Q: How can a nanobody grip a site where acidic and basic side chains lie among hydrophobic ones on exposed strands? The target is a Cupin 2 conserved barrel domain protein from the Terrabacteria group.

Target sequence: MKLDPGRVFRMAETNAPVAGCTVSQQIGAGKNPLWIFSLGEGTDISAEIYPYHKLLTVHTGRLALTGSLKGTVLEAGESLLTPTDVPVGMAAEEDTVYTEVEIQKEDIMNNAVKAGEAFRLADLVPYQEGRIVNMDVVHNDKMKFVVMAFDAGTGLSEHAAPGDALIFALDGEGIIGYEGQAHTLKAGEQFRFAKNGLHWVKAEKPFKMGLLLTLE

Starting nanobody: QVQLQESGGGLVQAGGSLRLSCATSTHTFLTDRMAWFRQAPGKEREFVAVLEWDIGLIDYANSVKNRFTISRDNAKNTVYLQMNSLKPEDTAVYYCAAPRSSTYYNSPNPKANWGQGTQVTVSS

Modelled complex:
């Protein structure tokens, strides 16, 4: 089953690793898709050289980086921006699910995100009393990836999505409205909006999320 | 390159209203976040309001909450700042910005696309 809009899911469950295999799936349509990689224990992806960055986020398991990043391991909940023009590969000593977003060198990147270094998306933004904190991680004319921290009692009013959106719950839990139905989204879960889908967000308790928005 | 042109400034009595406009040269995803800042003589440029239409974010500086309203007309590629109940302390040059930096929206960023500014003077 494809990752349909309008439901709560966990990538590790919908994209479970297959023993002895590396499996990939593209989410969403367009030129800036998100890729889900599911690596069975003991499998790897050979080091390759790309002229662009990849934003990696581990959802379950542990991802060992190889090639130029040998010695770096990403734990579940950690992210890393790969350097360009050097060999980078991945290995899984245990079943691992991670996502990958291509980012061009010339895209606007938050200067708090440094290539080759592990970080947590949730740590990019603090909670602020009575406010929403919103920080772009990457932004170009076709996509953006934003991290948001909602203090308790804050939210986003109902509006239509201008493109496909994938929400990653990073901390706490929030309530996602979509096409007239409400869903609780907890850290570690995902939710997808289709283009033109009416949605809102409400945080009764503190909540952090990542948002990948693509226009094509 | 995004070009921004402010208009609508002027002299007004305390308690009066003005509406500022910011015309943009392009209707792109790069102008999805538009903000107003202001700078009084001898002071640093300070945040006034932000609108990010694609995610539904609107926010205001505490000093202007409930008096100012930011809005956008996508068909006209124009962002507005409706300023009501003006006070002498609102006197400043008002700038619109298309923040290109991925920093927080309420901080002035020299890398953002800025307009040339429009003077608002509020007399007592």
């Amino acid at each position: 089953m494809k990752l349909d809009p309008g439901r709560v899911f966990r990538m590790a469950e919908t994209n479970a690793p297959v023993a002895g295999c590396t499996v990939s799936q593209q989410i969403g349509a367009g030129k800036n898709p998100l890729w889900i990689f599911s690596l069975g224990e003991g499998t790897d992806i050979s080091a390759e050289i790309y002229p662009y960055h990849k934003l990696l986020t581990v959802h379950t398991g542990r991802l060992a980086l190889t090639g130029s990043l040998k010695g770096t391991v990403l734990e579940a909940g950690e992210s890393l921006l790969t350097p360009t023009d050097v060999p980078v590969g991945m290995a899984a000593e245990e079943d691992t699910v991670y996502t990958e977003v291509e980012i061009q060198k010339e895209d606007i990147m938050n200067n708090a995100v440094k290539a080759g270094e592990a970080f947590r998306l949730a740590d990019l933004v603090p909670y602020q009393e009575g406010r929403i904190v919103n920080m772009d991680v990457v932004h170009n004319d076709k996509m953006k990836f934003v991290v948001m921290a909602f203090d308790a009692g804050t939210g986003l009013s109902e509006h239509a999505a201008p493109g496909d959106a994938l929400i990653f719950a990073l901390d706490g839990e929030g309530i996602i409205g979509y096409e007239g139905q409400a869903h609780t989204l907890k850290a570690g879960e995902q939710f997808r909006f289709a283009k033109n889908g009416l949605h809102w967000v409400k945080a009764e308790k503190p909540f952090k999320m990542g948002l990948l928005l693509t226009l094509e | 390159q995004v070009q921004l042109q402010e208009s609508g400034g002027g002299l007004v009595q305390a308690g009066g209203s003005l509406r500022l406009s910011c015309a943009t040269s392009t209707h792109t995803f790069l102008t999805d976040r538009m903000a107003w800042f202001r700078q009084a003589p001898g002071k640093e440029r300070e945040f006034v309001a932000v609108l990010e239409w694609d995610i539904g974010l609107i926010d205001y500086a505490n000093s202007v909450k409930n008096r100012f309203t930011i809005s956008r007309d996508n068909a006209k590629n124009t962002v507005y700042l409706q300023m009501n109940s003006l006070k002498p302390e609102d006197t400043a040059v008002y700038y619109c910005a298309a923040p290109r930096s991925s920093t927080y929206y309420n901080s002035p960023n020299p890398k953002a696309n800025w307009g040339q500014g429009t003077q608002v003077t509020v007399s007592s």

A: It has to pair charges and cover greasy surface without stranding polar groups. The structures and binding effects here all come from computation rather than measurement. Numbering runs sequentially along each chain, and every mutant is made from the template, the best nanobody so far, and compared with it.

Q: What does D32E+D54E do?

A: It is predicted to impair binding. Binder Asp32 in CDR1 and Asp54 in CDR2 both form salt bridges with target Lys144. The mutant keeps the charges but has no reliable pose, suggesting that side-chain length matters at one or both positions.

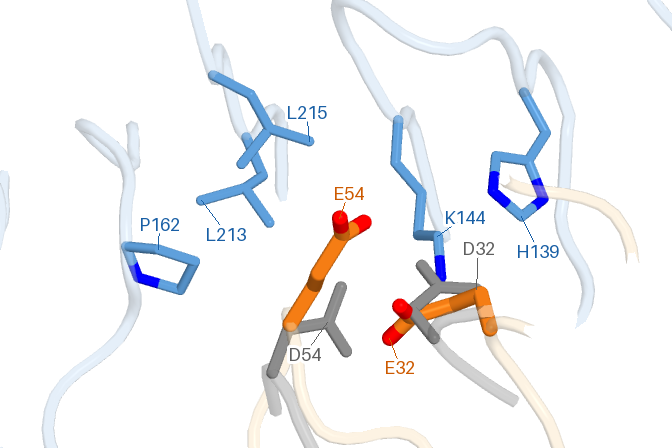
D32E and D54E near target His139 and Lys144, with old side chains gray, new ones orange and target residues blue. Each close-up shows one of several predicted models, with close polar atoms joined by dashes; only those that persist from model to model count as bonds in the text.

Q: And F29D+L57R?

A: This mutant ranks worse. Binder Phe29 lies against target His139, Met143, Leu213 and their neighbors, whereas Asp29 keeps only a backbone hydrogen bond. In CDR2, Arg57 gains a hydrogen bond to the target's Ile132 backbone, which may not repay the lost packing.

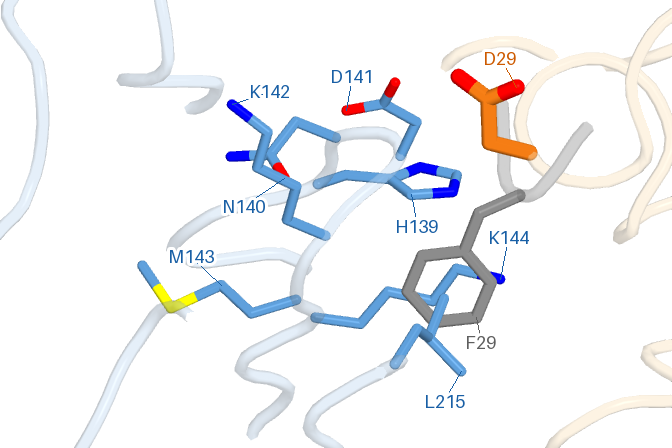
F29D beside target His139, Met143 and Leu215.

Q: How does F29Y+N106Y fare?

A: It ranks better and becomes the template. Binder Tyr29 covers a smaller patch, target His139 to Asp141, and Asp32 loses its salt bridge. In CDR3, however, Asn106 had no steady contact, while Tyr106 hydrogen-bonds to target Gln128 and rests on Arg131. That new foothold plausibly helps, though neither mutation is tested alone.

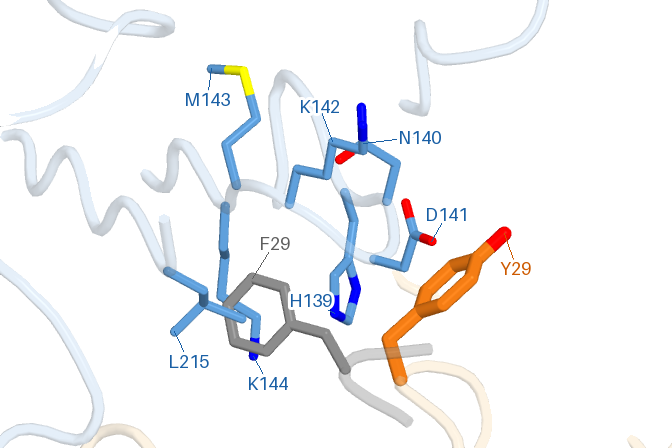
F29Y beside target His139, Asn140 and Asp141.

Q: What about L57I+S101I?

A: Binding is predicted to be impaired. Binder Leu57 touches target Ile132, Asn134 and Leu156, but Ile57 reaches only Asn134, perhaps because it branches nearer the backbone. In CDR3, Ile101 gives up serine's hydrogen bond to target Asp136.

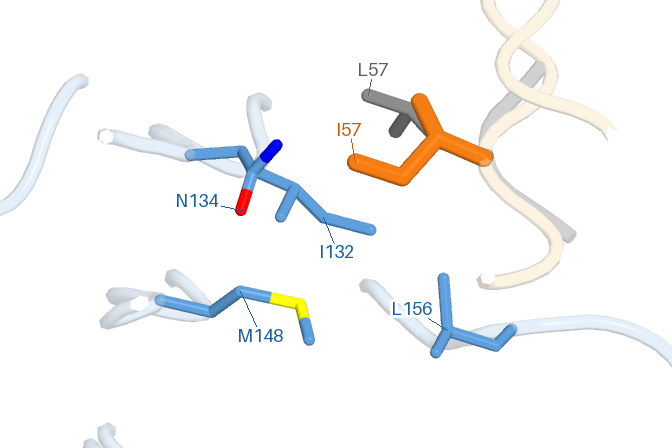
L57I near target Ile132, Asn134 and Leu156.

Q: And D59E+Y104H?

A: The pair ranks worse. Binder Glu59 contacts target Ile132 instead of forming aspartate's salt bridge with Arg131. His104 loses tyrosine's packing against target Pro126, Val133 and Met135, a nonpolar patch that probably suits the larger ring.

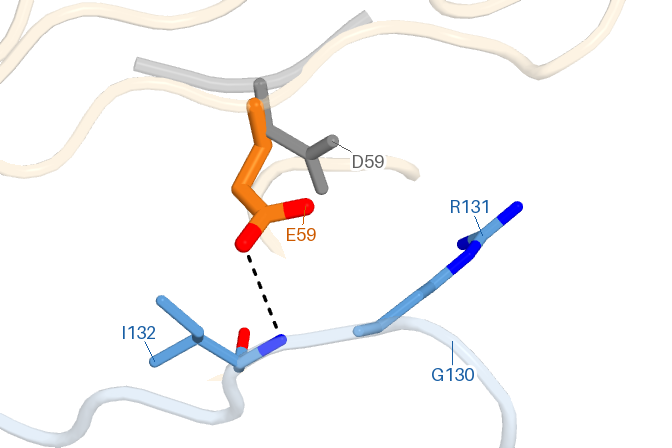
D59E near target Arg131 and Ile132.

Q: What happens with Y29N+R33S?

A: They are predicted to impair binding. Binder Asn29 hydrogen-bonds to target Asp141 but covers less than the ring did. Nearby in CDR1, Ser33 cannot replace arginine's salt bridge to target Asp136, and new contacts between binder Thr31 and target His139 apparently fail to compensate.

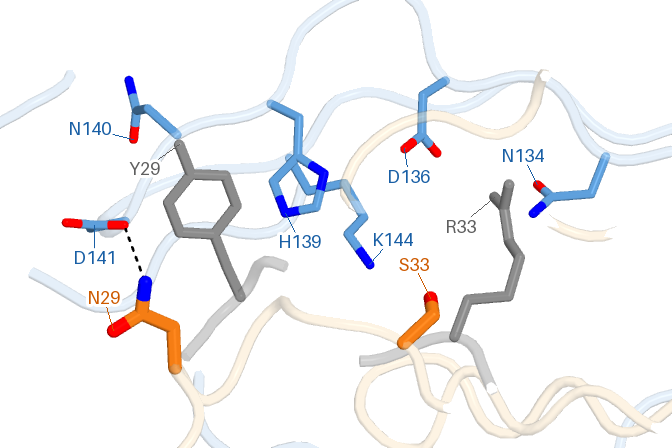
Y29N and R33S near target Asp136, His139 and Asp141.

Q: How about Y29H+I55W?

A: It ranks worse. Binder His29 stays against target His139. In CDR2, Trp55 keeps isoleucine's contacts with target Met148 and Leu211 and extends to Lys144 and Val146. Binder Glu52 loses its bonds to target Asn134 and Lys144, so the bulky ring may disturb that polar network.

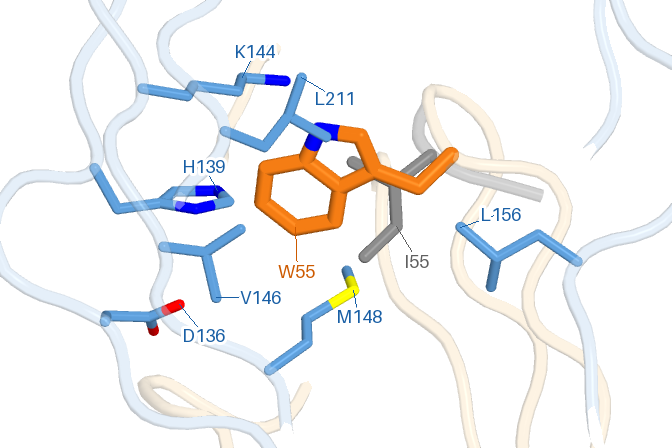
I55W near target Lys144, Val146, Met148 and Leu211.

Q: And Y29Q+I55S?

A: This one ranks far worse, with no trustworthy pose. It removes both the binder's ring beside target His139 and its hydrocarbon against Met148 and Leu211. Polar replacements probably cover those surfaces poorly.

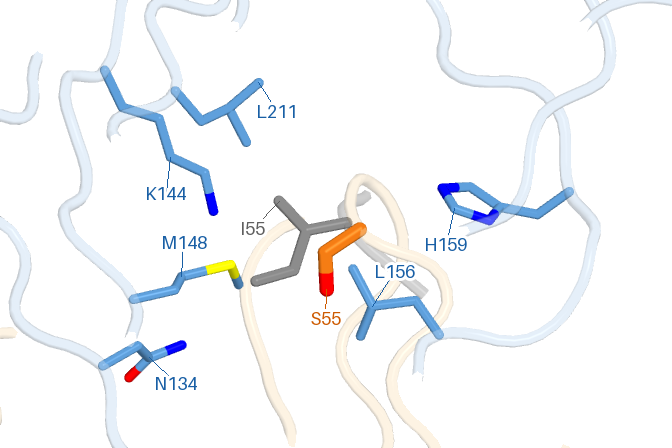
I55S near target Met148 and Leu211.

Q: What comes of G56L+S102H?

A: The pair is predicted to impair binding severely, and its placement is uncertain. Binder Gly56 in CDR2 makes a backbone-to-backbone hydrogen bond with target Ser157, while Ser102 in CDR3 only grazes Met109, Asn110 and Met135. Either spot may lack room for a bigger residue.

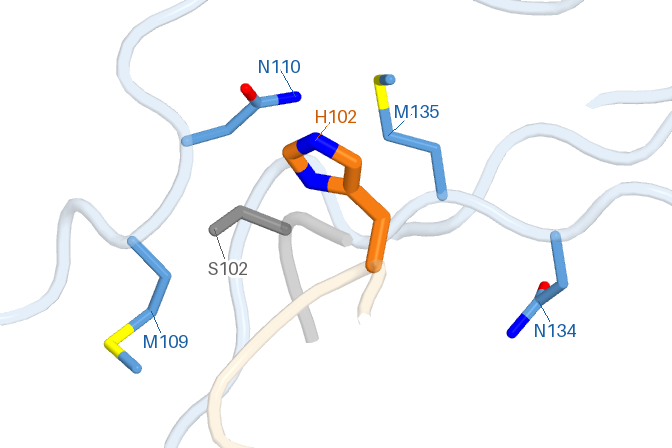
S102H near target Met109, Asn110 and Met135.

Q: What about D32G+R33K?

A: It ranks far worse and yields no dependable pose. Glycine removes the binder side chain that hydrogen-bonds to target His139. Lysine keeps the charge facing target Asp136, but may not reproduce arginine's geometry.

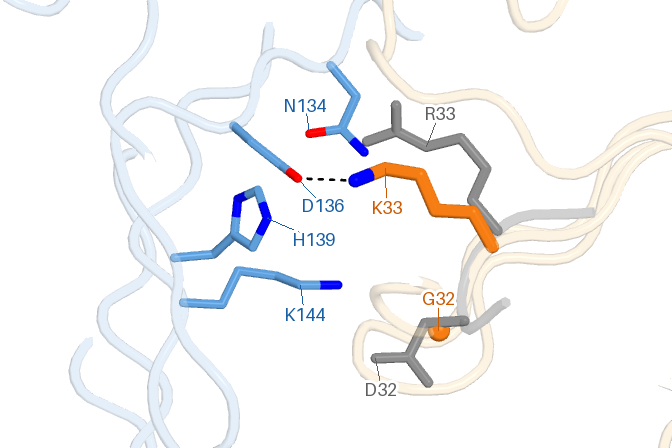
D32G and R33K near target Asp136, His139 and Lys144.

Q: And I55S+S101R?

A: Together they are predicted to impair binding greatly. Binder Ser55 abandons target Met148 and Leu211. Arg101 gains a salt bridge to target Asp136 but approaches the like charge of Lys144, and binder Arg33 and Glu52 both lose their salt bridges. The new pairing seems to come at the expense of existing ones.

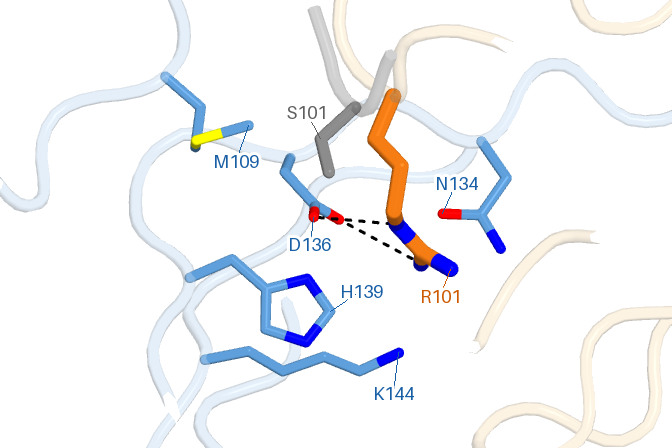
S101R near target Asp136, His139 and Lys144.

Q: How does D59Y+Y104R do?

A: It ranks far worse, and no pose is convincing. The binder loses the acid that pairs with target Arg131 and puts a charge where tyrosine covered Val133 and Met135. Both look like chemical mismatches.

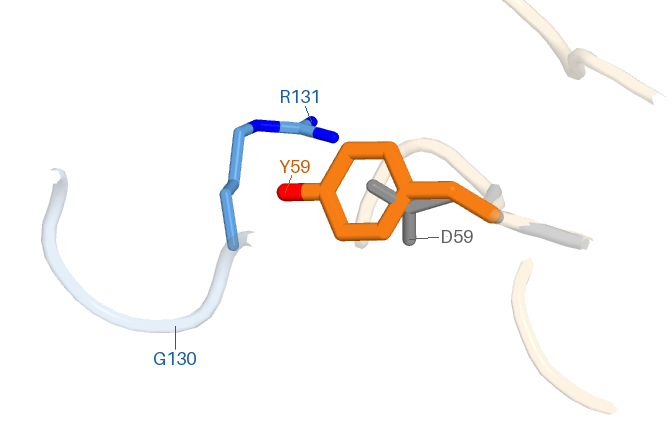
D59Y near target Gly130 and Arg131, with the mutant laid onto the template's pose.

Q: And Y29N+S102K?

A: Predicted binding is badly impaired, with no settled pose. Asn29 again removes the binder's ring from target His139, and Lys102 brings a long, charged chain near Met109 and Met135. The earlier Asn29 mutant fell less, which casts suspicion on lysine, although that mutant also changed position 33.

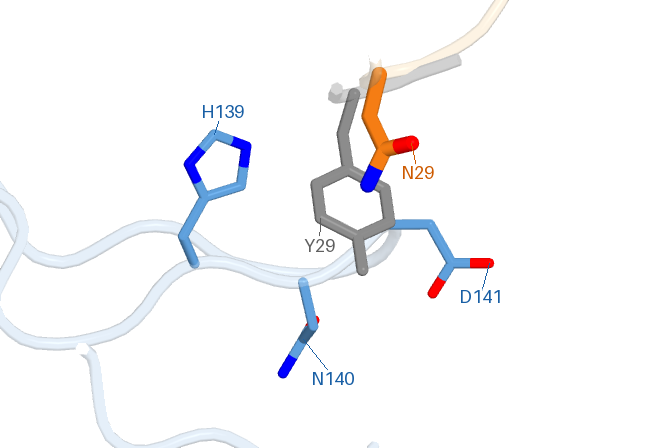
Y29N beside target His139, Asn140 and Asp141.

Q: What does Y29L+R33I give?

A: A design that ranks worse. Binder Leu29 packs broadly, including against target Met143, Leu213 and Leu215, but Ile33 loses the salt bridge to Asp136. Binder Ile55 also slips off target Leu211. Wider contact at position 29 is apparently not enough.

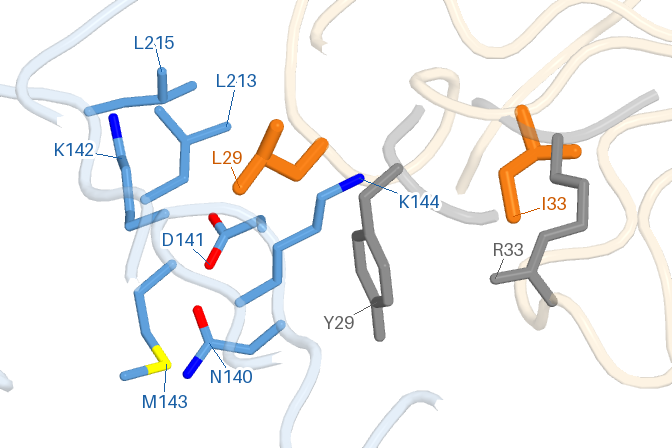
Y29L and R33I, with target Met143, Lys144, Leu213 and Leu215.

Q: And Y29R+G56L?

A: This mutant ranks far worse. Binder Arg29 touches target Asp141 and Leu215 without forming a salt bridge. Leu56 leans on target Ser157 and His159 but loses glycine's backbone hydrogen bond, suggesting that a side chain obstructs the close approach.

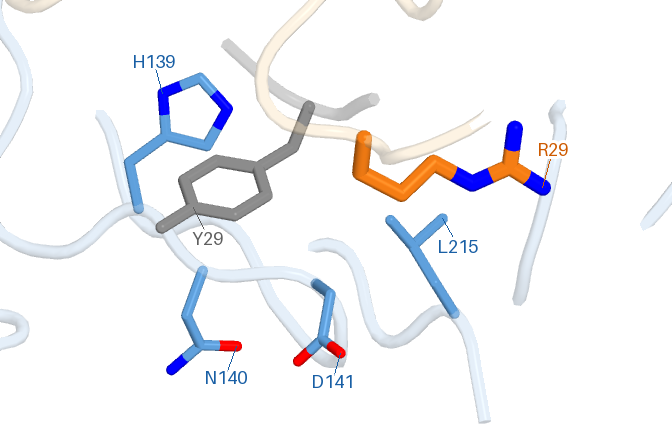
Y29R near target Asp141 and Leu215.

Q: What about L30S+S101P?

A: It is predicted to improve binding greatly and becomes the template. Neither new residue contacts the target steadily, and Pro101 gives up serine's hold on target Met109 and Asp136. Yet binder Arg100 takes over the Asp136 salt bridge from Arg33 and hydrogen-bonds to His139, while binder Asp32 regains target Lys144. Proline may shape CDR3 to present Arg100, but its effect cannot be separated from that of Ser30 in CDR1.

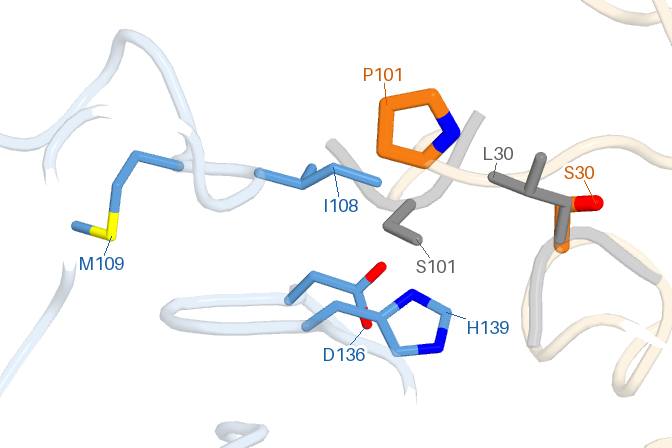
L30S and S101P, with target Met109, Asp136 and His139.

Q: And I55W+Y106Q?

A: It ranks far worse, without a credible pose. Tryptophan may crowd the binder's contact with target Met148 and Leu211, while glutamine removes the ring lying on Gln128 and Arg131.

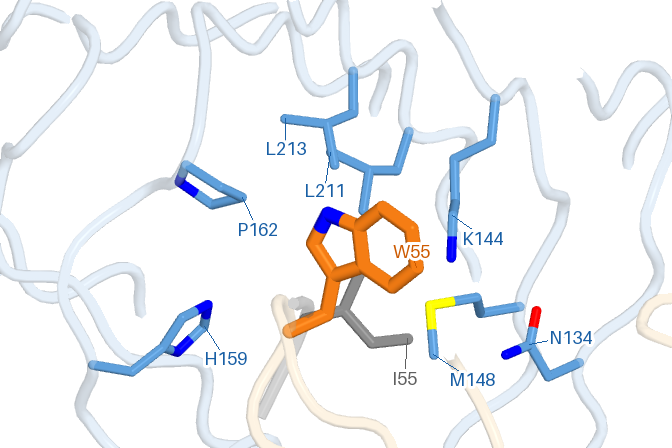
I55W near target Met148 and Leu211, with the mutant laid onto the template's pose.

Q: Which design comes out best?

A: The one carrying F29Y+L30S+S101P+N106Y. It ranks far better than the start, and its interface is predicted with confidence.

Final nanobody: QVQLQESGGGLVQAGGSLRLSCATSTHTYSTDRMAWFRQAPGKEREFVAVLEWDIGLIDYANSVKNRFTISRDNAKNTVYLQMNSLKPEDTAVYYCAAPRPSTYYYSPNPKANWGQGTQVTVSS

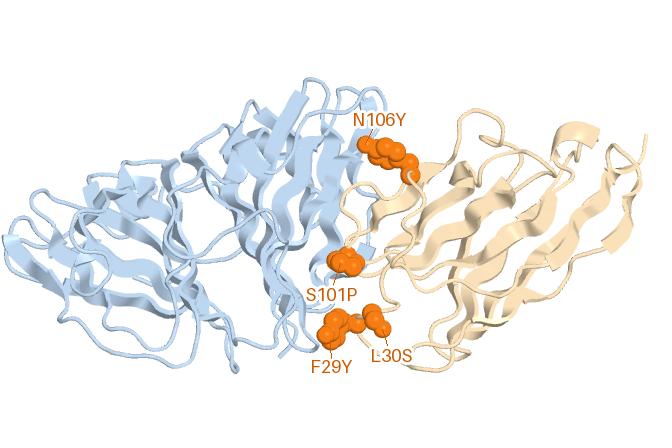
The final complex, with the target pale blue, the binder pale orange and side chains that differ from the start as orange spheres.

Q: So what does this target want from a binder?

A: The predictions favor binder Asp32, Glu52 and Asp54 around target Lys144, Asp59 against Arg131, and an arginine, here Arg100, for Asp136. They favor medium-sized aliphatic residues, Ile55 and Leu57, on target Met148, Leu211, Ile132 and Leu156, with Gly56 close against Ser157. Binder tyrosines cover the rest: 29 at target His139, 104 at Val133, and 105 and 106 at Arg131. Pro101 with Ser30 seems to help indirectly.

The predictions disfavor lengthening the aspartates, putting serine or tryptophan at binder position 55, enlarging 56 or 102, and replacing the tyrosines at 29, 104 or 106. Because every mutation comes paired with another, each of these preferences remains an inference.